Changes to a minibinder against a CheW-like domain

Target, a CheW-like domain-containing protein from Enterobacteriaceae (possibly one domain of it): MTHKLNLSAVRITLGRQRFYIPATQVQRCSLVDYETDGIGRFSHWLGLPAEPEQDLHLHLIVPASGVQQGWYLWGKLENVILTQSDIYPLPDLLTQCCQLPALRALVWDESIVPLLSWAR

Starting binder, 81 residues: MSEEEKEKIEKIKKLLKEMLEELLNQVKKNPKLSKSEVGKKIIKKIEEKLKELEKVETEEELEKIIDFVSFLKFIMSKLLN

Predicted complex (target, then binder):
């Protein structure tokens, strides 16, 4: 019965920063050779500096919610299992004020890591 | 380790302490955050980092605290604006 105590997630590493997305919200992740017009970077969407491309792999991460093209990222993607007790959802009042609508929870580990939800 | 390296580390520790204390005040000043379970955990983690910072002697230990401060500033900028 531990599956209800765990969340499958994709860990996204962009330089020194980490983010989680529930695995059920990710349609696919693929390695690609280059960026194409019309698809932005995950880092830009978050308001972070552009990641250096040197010594990194380019990924396309595609949400399950029907955003067809997704986001590019230079970094690392890993499938992980999170313990539900380490996940602290934002209360509704904070979510209503939050400037990043995808931010739904914080994950408690050695650091504090955002858990993002691609609502639609 | 040279006296110059020790002085650099102590300067960085002082800066990080000031940043951590400012972040702590920002959380405590916002009732929506400070009264929430997530906010209480943030406060606790900041307090833990302040204690860790007092004992920091290496650049590797400093980098971990720098990463925490940088990312918490990002998170707070989204929560408070």
């Amino acid at each position: 019965m531990t599956h209800k105590l765990n969340l499958s997630a994709v860990r996204i590493t962009l330089g020194r920063q980490r983010f989680y997305i529930p695995a059920t919200q990710v349609q696919r992740c693929s390695l690609v050779d280059y960026e194409t017009d019309g698809i932005g970077r995950f880092s830009h969407w978050l308001g972070l500096p552009a990641e250096p491309e040197q010594d990194l792999h380019l990924h396309l991460i595609v949400p399950a919610s029907g955003v067809q093209q997704g986001w590019y990222l230079w970094g690392k993607l890993e499938n992980v299992i999170l313990t539900q007790s380490d996940i602290y959802p934002l209360p509704d009042l904070l979510t209503q004020c939050c400037q990043l609508p995808a931010l739904r929870a914080l994950v408690w580990d050695e650091s504090i890591v955002p858990l993002l939800s691609w609502a639609r | 380790m040279s006296e110059e390296e020790k002085e650099k580390i102590e300067k960085i520790k002082k800066l990080l302490k000031e940043m951590l204390e400012e972040l702590l005040n920002q959380v405590k000043k916002n009732p929506k955050l400070s009264k929430s379970e997530v906010g209480k955990k943030i406060i606790k983690k900041i307090e833990e980092k302040l204690k860790e910072l007092e004992k920091v002697e290496t650049e590797e230990e400093l980098e971990k605290i720098i990463d925490f401060v940088s990312f918490l500033k990002f998170i707070m900028s989204k929560l408070l604006n």

The site is largely hydrophobic. Binder helix 2 meets target Leu93 and Leu94, while helix 3 covers target Tyr88, Leu106 and Trp108. Helix 4 runs from the target's charged Arg16 across Ile112 and Pro114 to Leu90 and Leu100. All structures and binding outcomes here are computed, with no measurements behind them. Each trial changes the parent, the best binder so far.

Trial 1 is L79H. Binder Leu79, on helix 4, rests against target Leu90 and Leu103. The predicted effect on binding is strongly detrimental. No reliable pose emerges, so new contacts cannot be read. A polar ring probably suits this leucine patch poorly.

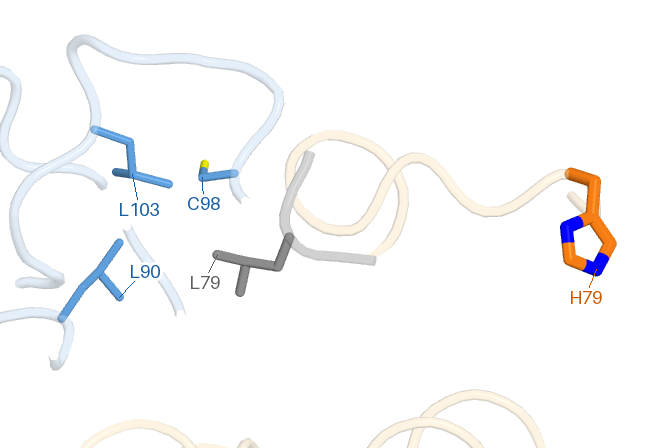
L79H overlaid on the parent's pose, with the old side chain gray, the new one orange, and target Leu90, Cys98 and Leu103 blue. These views use one predicted model apiece and draw its polar contacts as dashes; the text goes by what most predictions agree on, which may be fewer bonds.

Trial 2 is K32A/E63D. Binder Lys32, on helix 2, touches target Leu93 and Leu94, and Glu63, on helix 4, forms a salt bridge with target Arg16. The way I see it, the pair is a predicted gain for binding, and both changes carry forward. Ala32 keeps target Leu94, while Asp63 only grazes the arginine. Removing a charge beside leucines may help, but neither change is isolated.

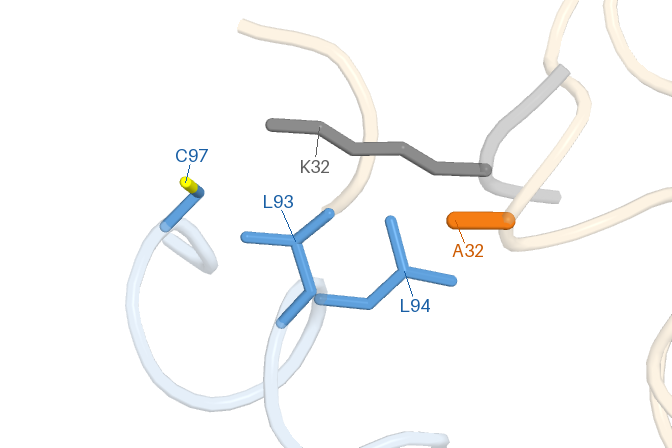
K32A beside target Leu93, Leu94 and Cys97.

Trial 3 is F71L. Binder Phe71, on helix 4, contacts target Gln17, Phe19 and Pro114. Predicted binding rises, and this variant becomes the parent. Leu71 lies against target Gln17 and Arg18, and binder Lys41 gains a hydrogen bond to target Tyr88. The smaller side chain may let the helices settle better.

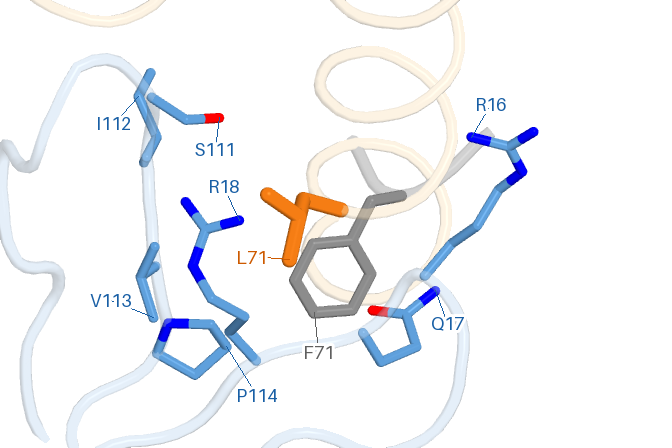
F71L among target Gln17, Arg18, Ile112 and Pro114.

Trial 4 is F68Y. Binder Phe68, on helix 4, sits against target Ser111 and Ile112. The effect on modelled binding is detrimental. Tyr68 keeps target Ile112 and hydrogen-bonds to target Trp108, but binder Lys41 loses its bond to target Tyr88. Accommodating the hydroxyl may cost more than its new bond returns.

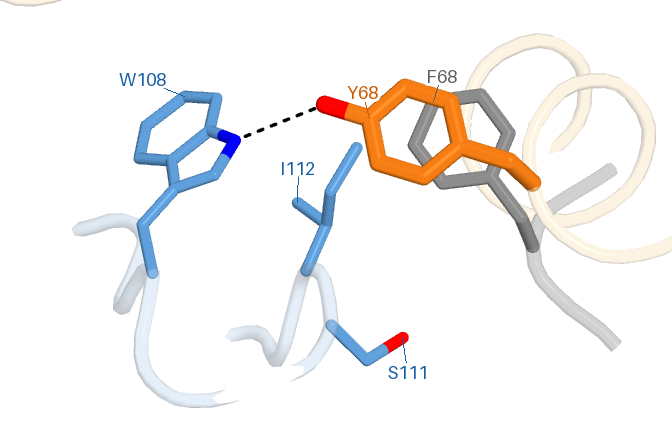
F68Y with target Trp108, Ser111 and Ile112.

Trial 5 is I42N. Binder Ile42, on helix 3, touches target Leu106 and Ile112. I read this as a large loss for predicted binding. The variant cannot be placed with confidence. The likely problem is a polar amide in a hydrophobic setting.

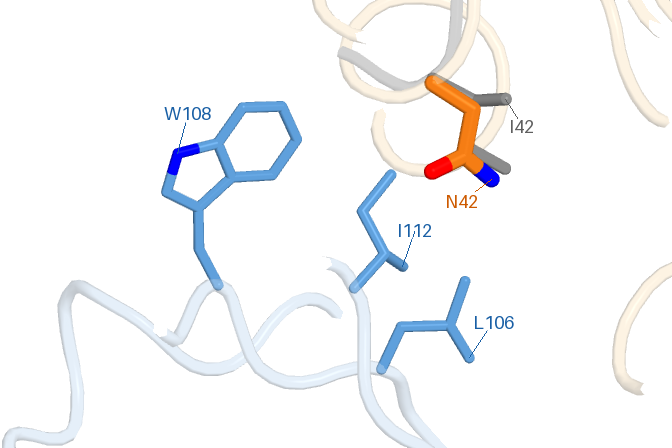
I42N overlaid on the parent's pose, near target Leu106, Trp108 and Ile112.

Trial 6 is F68Y/S70F, both on helix 4. Binder Phe68 contacts target Ser111 and Ile112, while Ser70 touches target Arg16 and makes a backbone hydrogen bond to Gln17. Given these changes, expected binding drops sharply. Tyr68 retains only target Ser111, and Phe70 scarcely reaches target Gln17. F68Y alone is less damaging, so the bulky ring at 70 probably adds a cost.

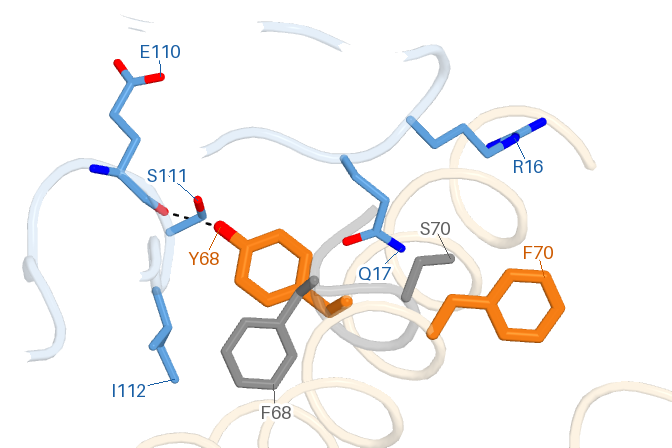
F68Y/S70F with target Arg16, Gln17, Ser111 and Ile112.

Trial 7 is A32M. In the current parent, Ala32 touches target Leu93 and Leu94. The computed effect on binding is neutral, and alanine stays. Met32 contacts only target Leu93, while binder Leu79 picks up target Leu94. Extra length at 32 seems to offer little.

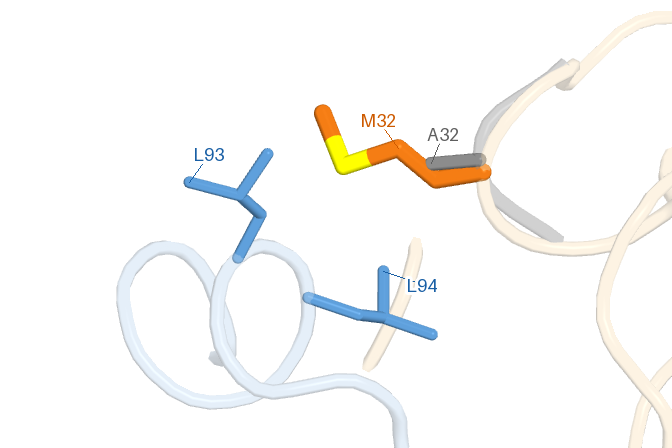
A32M beside target Leu93 and Leu94.

Trial 8 is E37K. Binder Glu37, on helix 3, leans on target Tyr88. As I see it, the charge reversal is a loss for predicted binding. Lys37 still touches that tyrosine, but binder Lys41 no longer hydrogen-bonds to it. Repulsion between lysines a helical turn apart could be responsible.

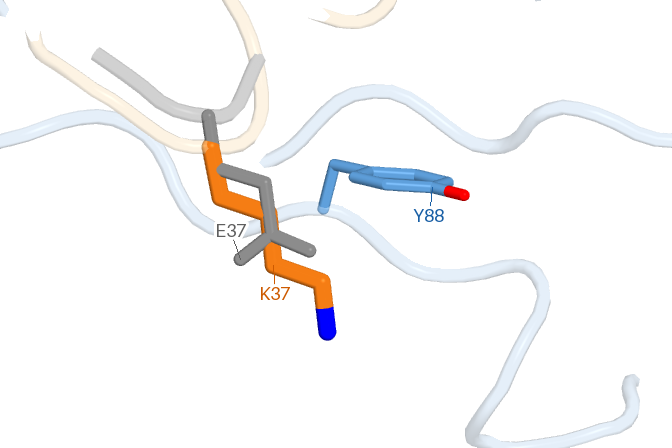
E37K next to target Tyr88.

Trial 9 is I66E/L79P, both on helix 4. Binder Ile66 touches target Arg16, and Leu79 touches target Leu90. Modelled binding falls steeply, and there is no trustworthy pose to inspect. Proline may disrupt the end of the helix, though its effect cannot be separated from the glutamate's.

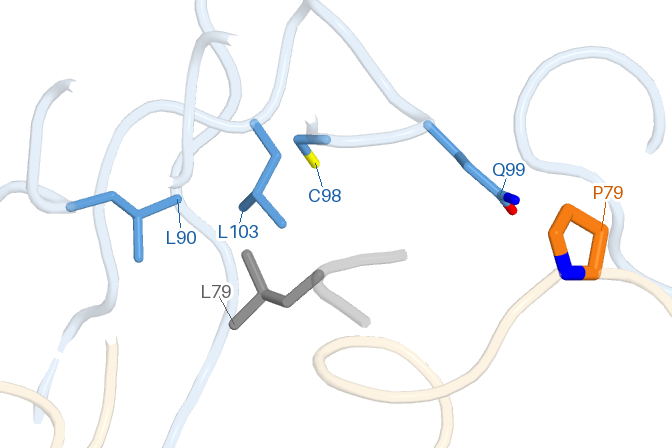
L79P overlaid on the parent's pose, near target Leu90, Cys98, Gln99 and Leu103.

Trial 10 is L79I, again replacing the binder leucine against target Leu90. The predicted effect on binding is detrimental. Ile79 reaches target Leu90, Leu94 and Leu103, yet contacts elsewhere with target Leu93, Pro91 and Arg16 are lost. Branching near the backbone may shift the binder, suggesting that shape matters here alongside hydrophobicity.

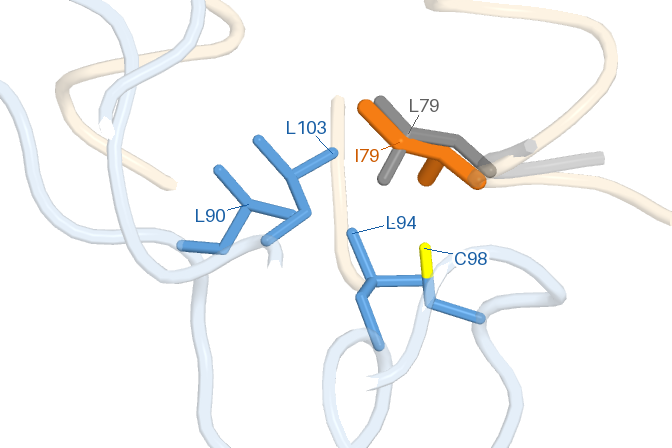
L79I among target Leu90, Leu94, Cys98 and Leu103.

Trial 11 is V38I. Binder Val38, on helix 3, sits among target Tyr88, Pro91 and Leu106. I count this as a gain for predicted binding, and it carries forward. Ile38 keeps those partners and adds target Trp108. The extra carbon probably fills spare hydrophobic space.

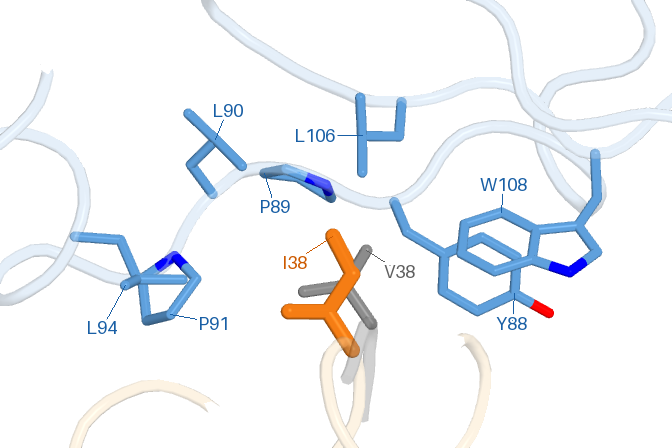
V38I among target Tyr88, Pro91, Leu106 and Trp108.

Trial 12 is I75F. Binder Ile75, on helix 4, contacts target Leu106, Ile112 and Pro114. Computed binding drops a long way. Phe75 keeps target Leu106 but trades the others for Leu90 and Leu103, and binder Ile38 and Ile42 both lose target Trp108. The ring seems unable to fit where isoleucine does.

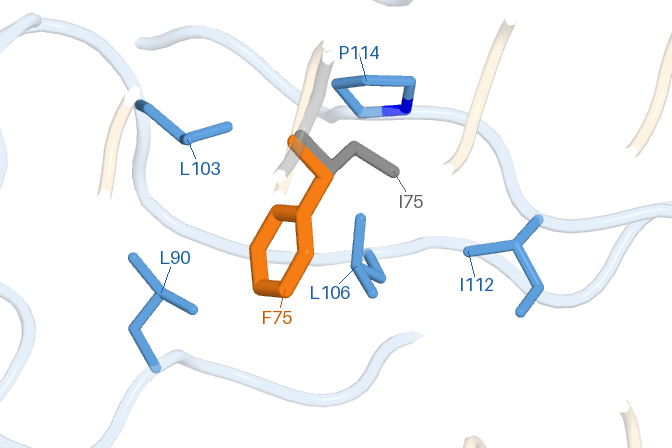
I75F with target Leu90, Leu103, Leu106, Ile112 and Pro114.

Trial 13 is I38E. Binder Ile38 touches target Tyr88, Pro91, Leu106 and Trp108. The expected effect on binding is severely detrimental. Glu38 contacts only target Pro91 and Leu94. Burying a carboxylate is costly, which probably explains its withdrawal from the aromatic patch.

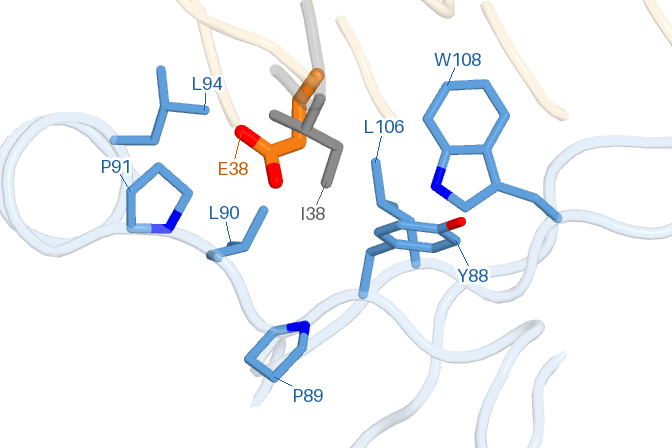
I38E with target Tyr88, Pro91, Leu94, Leu106 and Trp108.

Trial 14 is D63S. In this parent, Asp63 forms a salt bridge with target Arg16. To my eye, the change is a non-event for predicted binding, so aspartate stays. Ser63 hydrogen-bonds to the same arginine, suggesting that a neutral polar partner is enough.

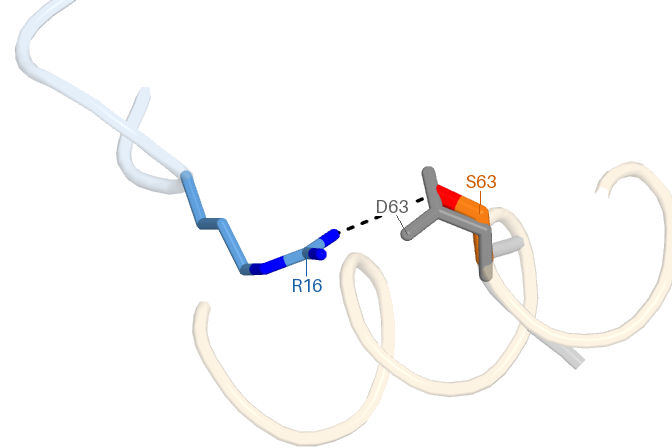
D63S beside target Arg16.

Trial 15 is I42L/I75L. Binder Ile42 now rests on target Trp108, and Ile75 on target Leu106, Ile112 and Pro114. Predicted binding drops heavily. Leu42 adds target Ile112, but Leu75 retains only target Leu106, and binder Phe74 loses target Pro114. Since these residues are isomers, shape is the likely cause, though either position could be responsible.

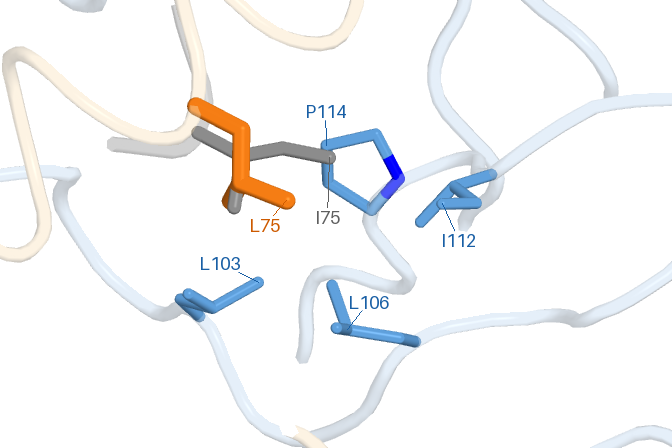
I75L among target Leu103, Leu106, Ile112 and Pro114.

Trial 16 is K78V. Binder Lys78, on helix 4, hydrogen-bonds to the backbone of target Leu46, pairs backbone to backbone with target Gln99, and touches target Leu100. The modelled effect on binding is neutral, and lysine stays. Val78 loses the bond to target Leu46, keeps the other contacts and adds target Cys98. The lysine's charge appears dispensable.

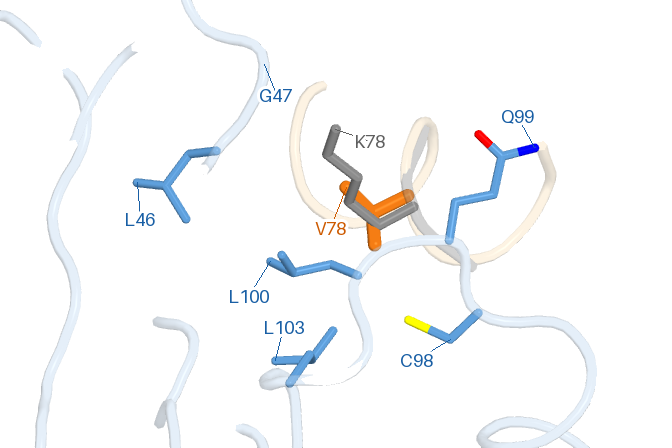
K78V with target Leu46, Cys98, Gln99 and Leu100.

Trial 17 is K78Y, replacing the same lysine against target Leu46, Gln99 and Leu100. I take this as a large loss for predicted binding. Tyr78 preserves those contacts and adds target Phe19, so the local contacts do not explain it. Farther off, binder Asp63 loses its salt bridge and Ile38 loses target Pro91, perhaps because the ring displaces the binder.

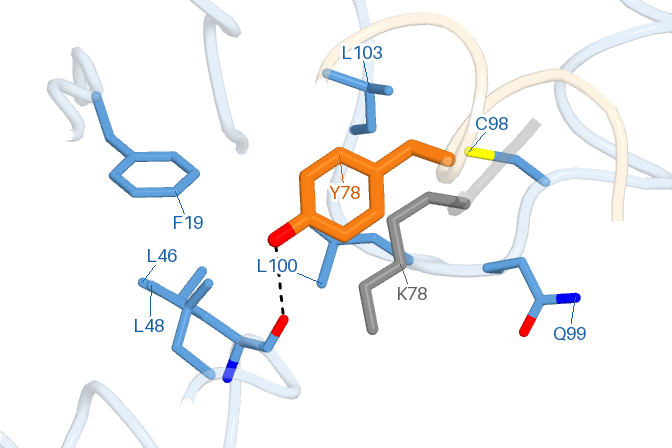
K78Y with target Phe19, Leu46, Gln99 and Leu100.

Trial 18 is I42K/S70D. Binder Ile42 touches target Trp108, and Ser70 contacts target Arg16 and Gln17. Given the pair, expected binding drops sharply. The binder adopts a different pose, with Lys42 salt-bridged to target Asp86 and Asp70 to target Arg18, alongside new hydrogen bonds. These polar contacts apparently cannot replace the parent's fit, and neither change can be blamed alone.

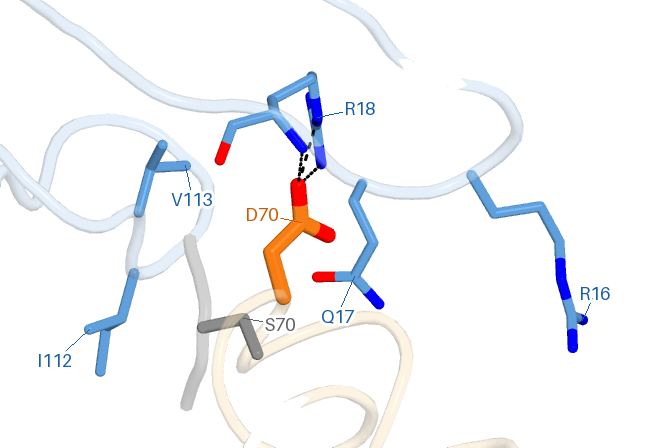
S70D with the parent overlaid on the new pose, near target Arg16, Gln17, Arg18, Ile112 and Val113.

Trial 19 is K41S. Binder Lys41, on helix 3, lies against target Tyr88 and Trp108. The predicted effect on binding is strongly detrimental. Ser41 reaches only the tyrosine, and binder Ile38 loses target Pro91 and Trp108. Lysine's long hydrocarbon stem probably covers the rings in a way serine cannot.

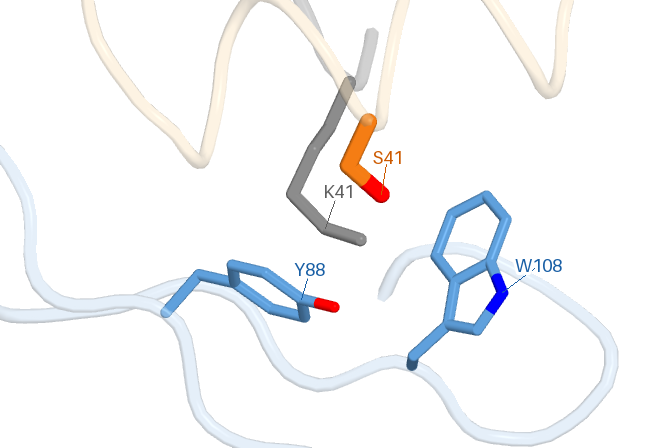
K41S beside target Tyr88 and Trp108.

The best design is the variant from trial 11, carrying K32A/V38I/E63D/F71L. It has a confidently modelled interface and is predicted to bind far better than the start.

Final binder: MSEEEKEKIEKIKKLLKEMLEELLNQVKKNPALSKSEIGKKIIKKIEEKLKELEKVETEEELDKIIDFVSLLKFIMSKLLN

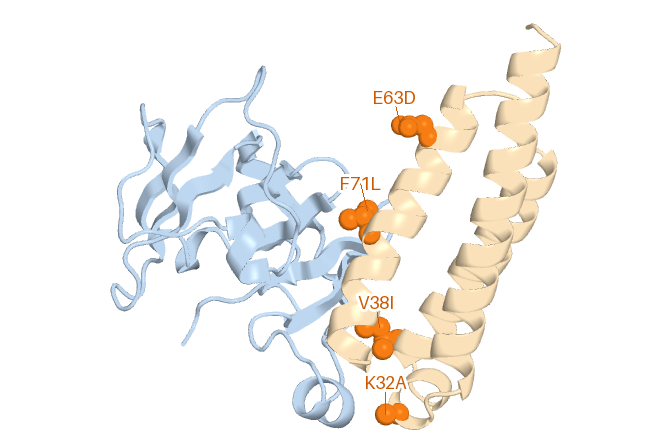
The final complex, with the target pale blue, the binder pale orange and the side chains of K32A/V38I/E63D/F71L as orange spheres.

For this target, the predictions favor closely fitted hydrophobic side chains on binder helices 3 and 4. Ile38, Ile42 and the long Lys41 cover the target's Tyr88 and Trp108 patch. Binder Ile75 fits target Leu106, Ile112 and Pro114, and binder Leu79 meets target Leu90. Leucine is preferred to phenylalanine at 71, and phenylalanine to tyrosine at 68. Binder Phe74 packs broadly and Asp67 pairs with target Arg16, though neither is tested by a change.

Binder position 32 accepts alanine or methionine, 63 aspartate or serine, and 78 lysine or valine. The predictions disfavor polar or charged residues at 38, 42 and 79, lysine at 37, serine at 41, and aromatic rings at 75, 78 and probably 70. Even swaps between leucine and isoleucine can be costly, and a new contact is no advantage in these models when it disturbs the fit elsewhere.